User: One isoleucine, on a loop of the target, is touched by both helices and a loop of this 76-residue minibinder. The target is a peptidase M23 domain-containing protein from Hyphomicrobiales.

Target sequence: MRFYHILAVLLGSLIIQPFGAFARECPAVSTKASPVDAAIQRPFGYRMHPILGKAVLHPALVFSTRAGLAVRAMQGGRLIKFEAAPDGGGFIWIRHSDGTELRYGPLLASALRFGACVAAGAWLGETMPAPLTLTMRREGHWVDPKRWLEGAP

Starting binder: MLEILKKFLAHSERQLAYVENNKNPPKRFDIQLDPNALGSPYSPDFIYFVIILKKDEAIEYLKDNIKIVKAKIAAA

How do they meet?

Expert: Every structure and effect on binding here is computed, not measured. That isoleucine, Ile51, and its neighbor Leu52 form a hydrophobic patch under the binder's helices. Nearby, a binder strand pairs with the target's Leu57. Each mutant is compared with the baseline, the best design so far.

User: Does Phe8→Leu/Arg28→Gln strengthen or weaken the predicted complex?

Expert: Neither, so the baseline stays. In the binder's first helix, Leu8 still covers the target's Ile51 and Leu52 but misses His49, which the larger ring reaches. Loop residue 28 loses a faint touch on the target's His141.

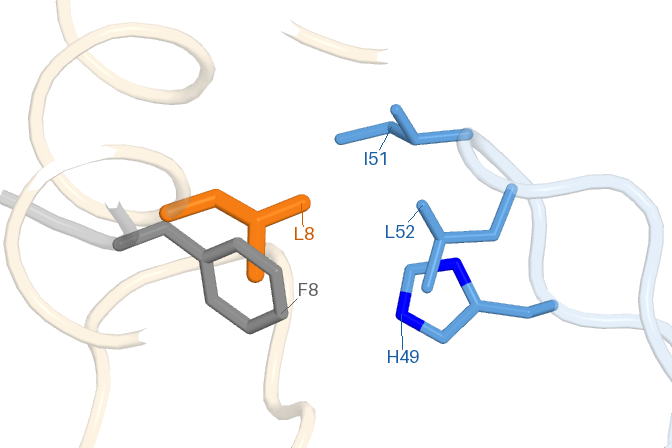
Phe8→Leu beside His49, Ile51 and Leu52, with the old side chain gray, the new one orange and target residues blue. These views use one predicted model apiece and draw its polar contacts as dashes; the text goes by what most predictions agree on, which may be fewer bonds.

User: How does Pro44→Ser/Asp45→Trp change modelled binding?

Expert: It leaves it about as is, and isn't kept. These loop positions go from no steady contact to a backbone hydrogen bond between Ser44 and the target's Arg103, and Trp45 lying against its Ala85, Asp87, Phe91 and Pro106. The pose also shifts, perhaps offsetting the added contacts.

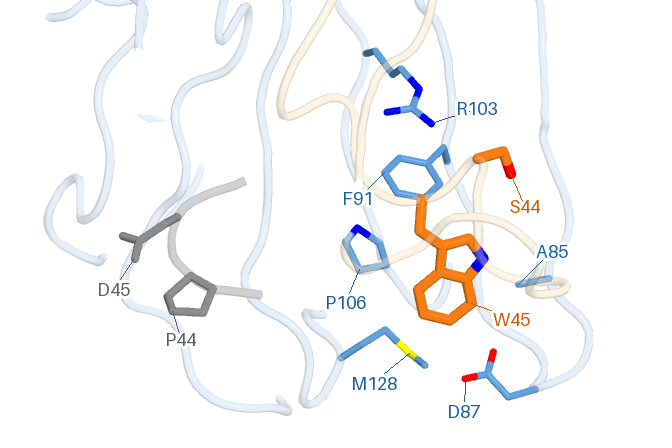
Pro44→Ser/Asp45→Trp near Phe91, Arg103 and Pro106, with the old binder laid onto the new pose.

User: For Asn65→His, which way does predicted binding move?

Expert: Sharply downward, so it is dropped. In the second helix, Asn65 rests on the target's Leu52 and hydrogen-bonds to its Lys54. With histidine, no reliable pose emerges; the ring may be too bulky for that spot.

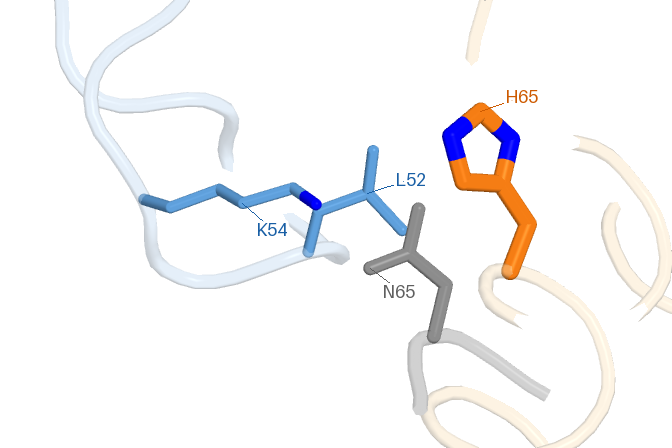
Asn65→His beside the target's Leu52 and Lys54.

User: Is predicted binding impaired by Ile52→Val/Val69→Glu/Lys72→Gln?

Expert: Yes, severely, and the baseline stands. The binder's strand residue Ile52 lies on the target's Trp142, while Val69 and Lys72 in the second helix border the hydrophobic patch. The mutant has no dependable placement. A carboxylate beside that patch could be costly, but no edit is isolated.

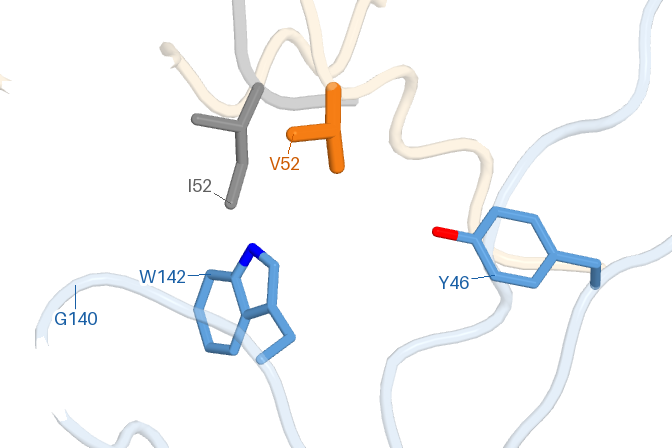
Ile52→Val near the target's Tyr46, Gly140 and Trp142.

User: Does Arg28→Gly tighten or loosen the modelled complex?

Expert: Neither, and it isn't adopted. The arginine only grazes the target's His141, so removing it apparently costs little.

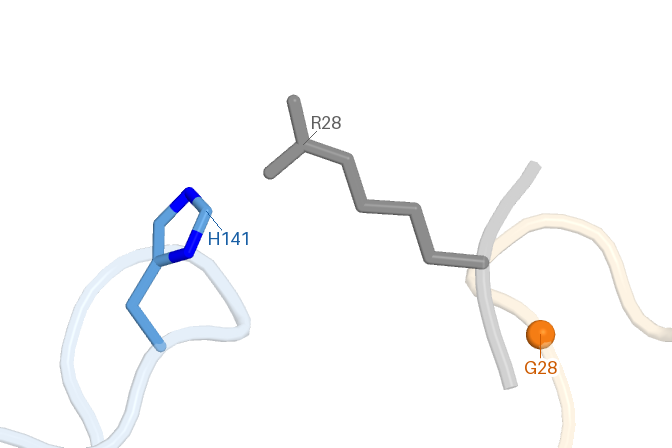
Arg28→Gly near the target's His141.

User: What is Arg28→Gln alone expected to do?

Expert: Binding stays about level in the prediction, and the baseline is unchanged. Glutamine also loses the target's His141, again suggesting that contact is dispensable.

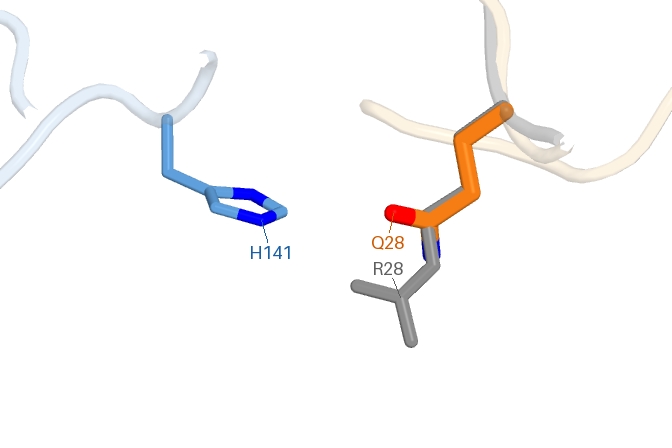
Arg28→Gln near His141, with the old binder laid onto the new pose.

User: In which direction does Pro35→Val/Gly39→Leu take predicted binding?

Expert: Upward, and this becomes the baseline. Loop residue 35 moves from the target's Pro50 and Ile51 to its His49 and Pro50; Leu39, like the glycine, makes no steady contact. Farther along, the binder's Pro44 gains the target's Pro131, and Tyr48 gains Thr133 and a backbone hydrogen bond to His58. The loop may settle better, though neither edit can take sole credit.

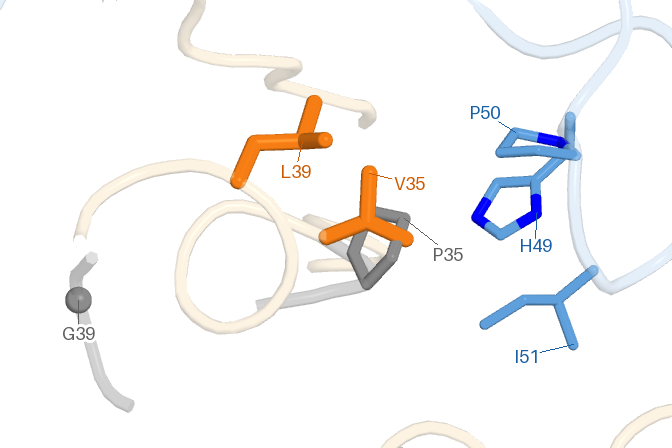
Pro35→Val/Gly39→Leu by the target's His49, Pro50 and Ile51.

User: Does Asp64→Glu impair modelled binding?

Expert: No, it's preserved, and the baseline keeps aspartate. This second-helix position loses its salt bridge to the target's Lys54, and the binder's Pro44 leaves Pro131. Neither contact seems essential.

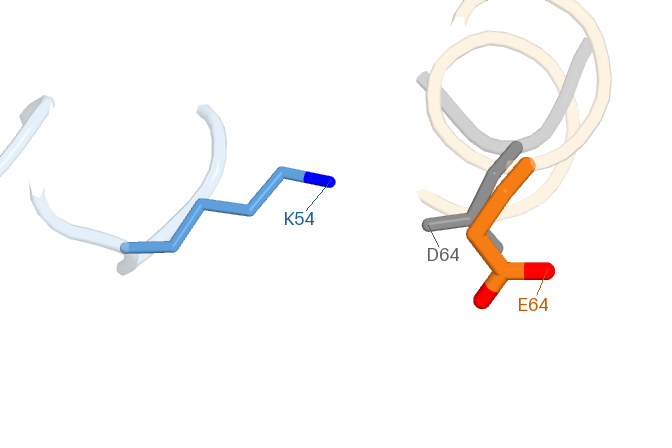
Asp64→Glu near the target's Lys54.

User: Does Tyr48→Leu strengthen or weaken the predicted complex?

Expert: It strengthens it and joins the baseline. This loop residue keeps its backbone hydrogen bond to the target's His58 and its contact with Pro59, but stops packing against His58 and Thr133. Lost contacts don't explain a gain; the smaller, nonpolar side chain may simply fit more comfortably.

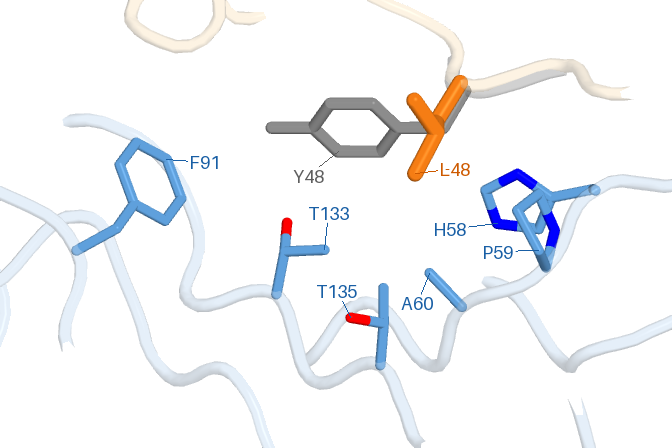
Tyr48→Leu among the target's His58, Pro59 and Thr133.

User: How does Leu5→Pro/Pro41→Phe/Phe46→His change expected binding?

Expert: It erodes it heavily and is discarded. Pro5 barely reaches the target's Ile51, which leucine covers, and may distort the first helix. In the loop, residue 41 trades the target's Phe91 for Ala85, and residue 46 loses a light touch on Arg42. The binder's Leu48 also loses its hydrogen bond. The blame can't be divided.

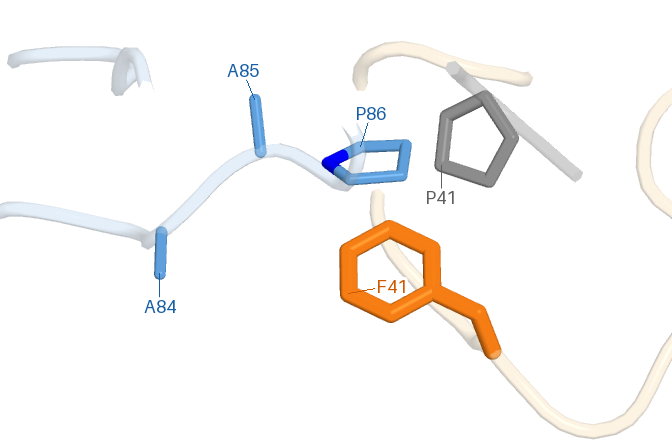
Pro41→Phe near Ala84, Ala85 and Pro86, with the old binder laid onto the new pose.

User: Which way does predicted binding go with Ile51→Pro/Asn65→Asp?

Expert: Steeply down, with no trustworthy pose, so the baseline holds. The binder's own Ile51 has no steady target contact, but it sits in the pairing strand, where proline removes a backbone hydrogen-bond donor. Asp65 meanwhile brings charge beside the target's Leu52. Either could hurt.

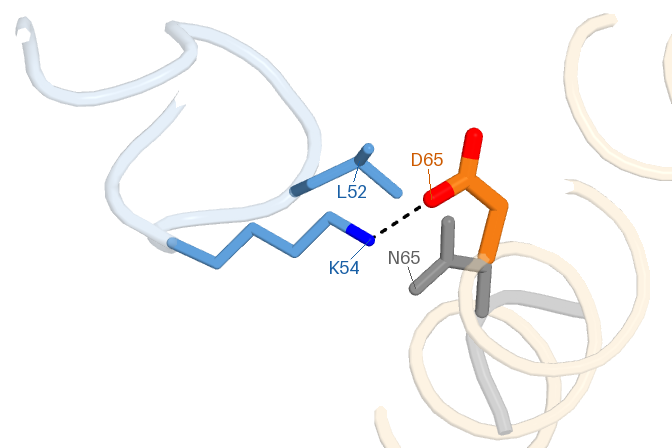
Asn65→Asp beside the target's Leu52 and Lys54.

User: Is modelled binding impaired by Ile4→Val/Ile51→Pro/Asn65→Asp?

Expert: Yes, greatly, and it is set aside. First-helix residue 4 skims the target's Ile51 either way, and Pro51 brushes its Tyr46. Asp65 keeps the target's Leu52 and forms a salt bridge with Lys54, yet the pose shifts and the binder's Val35 leaves His49 and Pro50. That casts suspicion on the proline without proving it responsible.

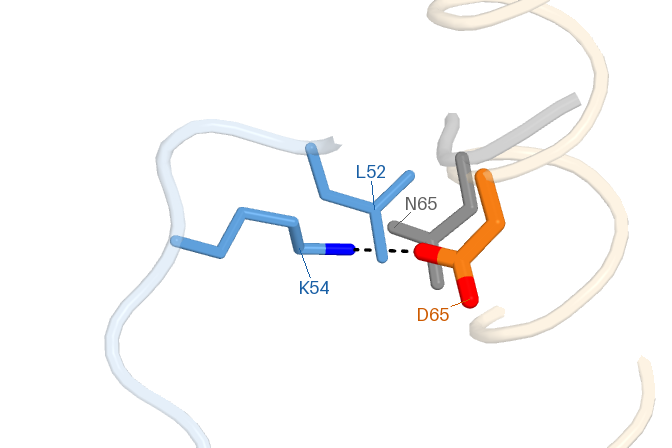
Asn65→Asp with the target's Leu52 and Lys54.

User: Does Leu48→Ile/Asp64→Glu/Val69→Leu strengthen or weaken the predicted complex?

Expert: It weakens it greatly and isn't kept. Ile48 retains the target's Pro59 but loses the His58 hydrogen bond, and the binder's Val35 slips off His49 and Pro50. Glu64 does bridge to the target's Lys54 here, and Leu69 settles on Leu52. Since Asp64→Glu alone is neutral, isoleucine's branching near the backbone or the added bulk at 69 is the likelier cause.

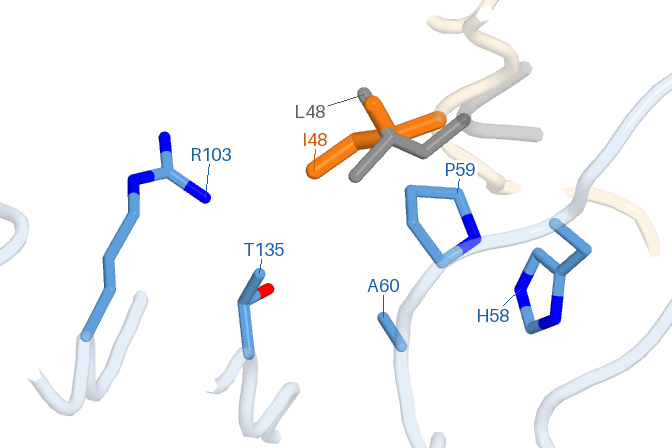
Leu48→Ile near the target's His58, Pro59 and Ala60.

User: What does Tyr42→Val/Leu48→Asp/Phe49→Met do to modelled binding?

Expert: It cuts it sharply, leaving the baseline in place. Loop residue 42 exchanges the target's Ala85, Asp87 and Pro106 for Ala130. Asp48 gains a salt bridge to the target's Arg103 but loses the His58 hydrogen bond. In the strand, Met49 keeps the target's His49 and Val56 but misses Arg47 and Pro50, which the broad ring covers. The new charge pair apparently can't offset these combined losses.

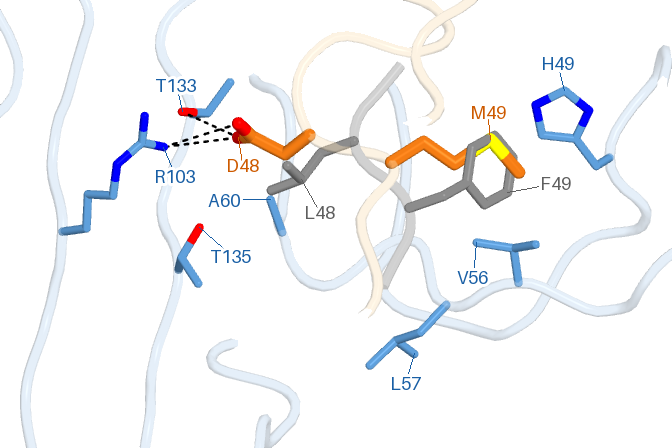
Leu48→Asp/Phe49→Met near the target's His49, Val56 and Arg103.

User: Where does Phe8→Val/Tyr61→Leu take predicted binding?

Expert: Far downward, so it is dropped. The binder's Phe8 covers the target's His49, Ile51 and Leu52, and Tyr61 in the second helix lies along Lys54. Without both rings, no convincing pose appears. Leucine is tolerated at 8, so valine may be too small, or Tyr61 may be needed.

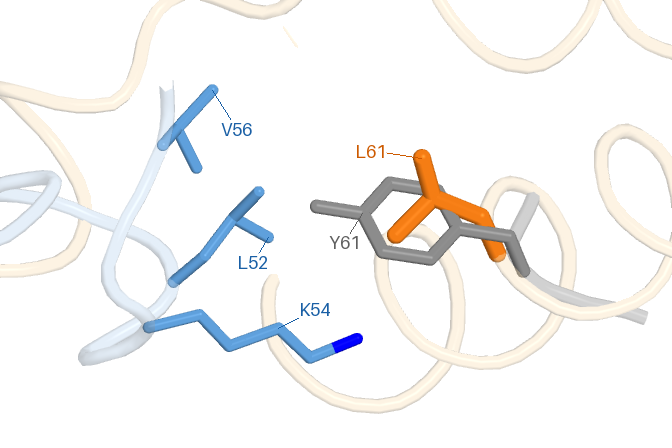
Tyr61→Leu near Leu52, Lys54 and Val56, with the mutant laid onto the earlier design's pose.

User: Is predicted binding impaired by Leu38→Asp/Ile52→Thr/Ala76→Gln?

Expert: Not at all; it's enhanced, and this becomes the baseline. Loop residue 38 and terminal residue 76 have no steady target contact before or after. The binder's Thr52 only grazes the target's Arg137 and Trp142, whereas isoleucine rests on that tryptophan. These contacts don't explain the gain, though polar side chains may suit exposed positions.

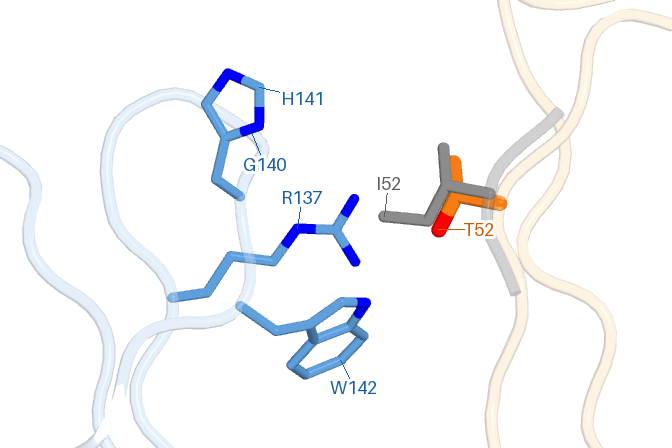
Ile52→Thr near the target's Arg137 and Trp142.

User: Does Tyr42→Lys strengthen or weaken the modelled complex?

Expert: Neither, so it isn't carried forward. In this baseline, loop residue 42 has no steady target contact as tyrosine or lysine, which probably explains the indifference.

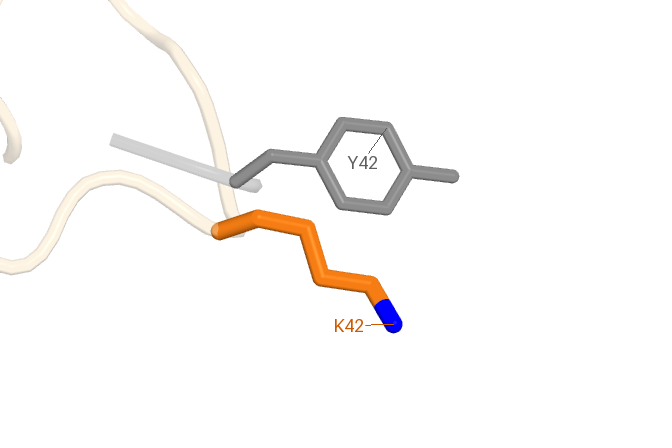
Tyr42→Lys, with no target residue close enough to draw.

User: Which design is best overall?

Expert: The one carrying Pro35→Val/Leu38→Asp/Gly39→Leu/Tyr48→Leu/Ile52→Thr/Ala76→Gln. Its predicted binding is far better than the starting design's, with a confidently modelled interface.

Final binder: MLEILKKFLAHSERQLAYVENNKNPPKRFDIQLDVNADLSPYSPDFILFVITLKKDEAIEYLKDNIKIVKAKIAAQ

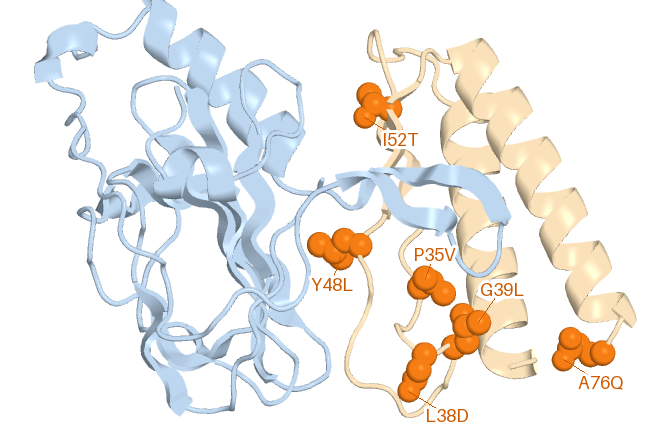
The final complex, with the target pale blue, the binder pale orange and side chains that differ from the start as orange spheres.

User: What does this target want from a binder?

Expert: The predictions favor nonpolar cover over the target's stretch from His49 to Leu52, supplied by the binder's Leu5, Phe8, Leu33, Val35, Leu39 and Ile68. Beside it, Phe49 spreads over the target's Arg47, His49, Pro50 and Val56, while backbone hydrogen bonds join the binder's Leu33, Leu48 and Val50 to His49, His58 and Leu57, respectively. Leucine is preferred over tyrosine at 48.

Around the target's Lys54, the best design retains Tyr61, Asp64 and the compact, polar Asn65. Its Asp30 and Asp45 pair with the target's Arg137 and Arg42, though neither bridge is tested alone. Binder positions 28 and, in this design, 42 look tolerant.

The clearest thing to avoid is histidine at 65. On evidence from combined edits only, the predictions also disfavor proline in the first helix or pairing strand, isoleucine or aspartate at 48, and shrinking both rings at 8 and 61. Extra contacts alone don't ensure better predicted binding.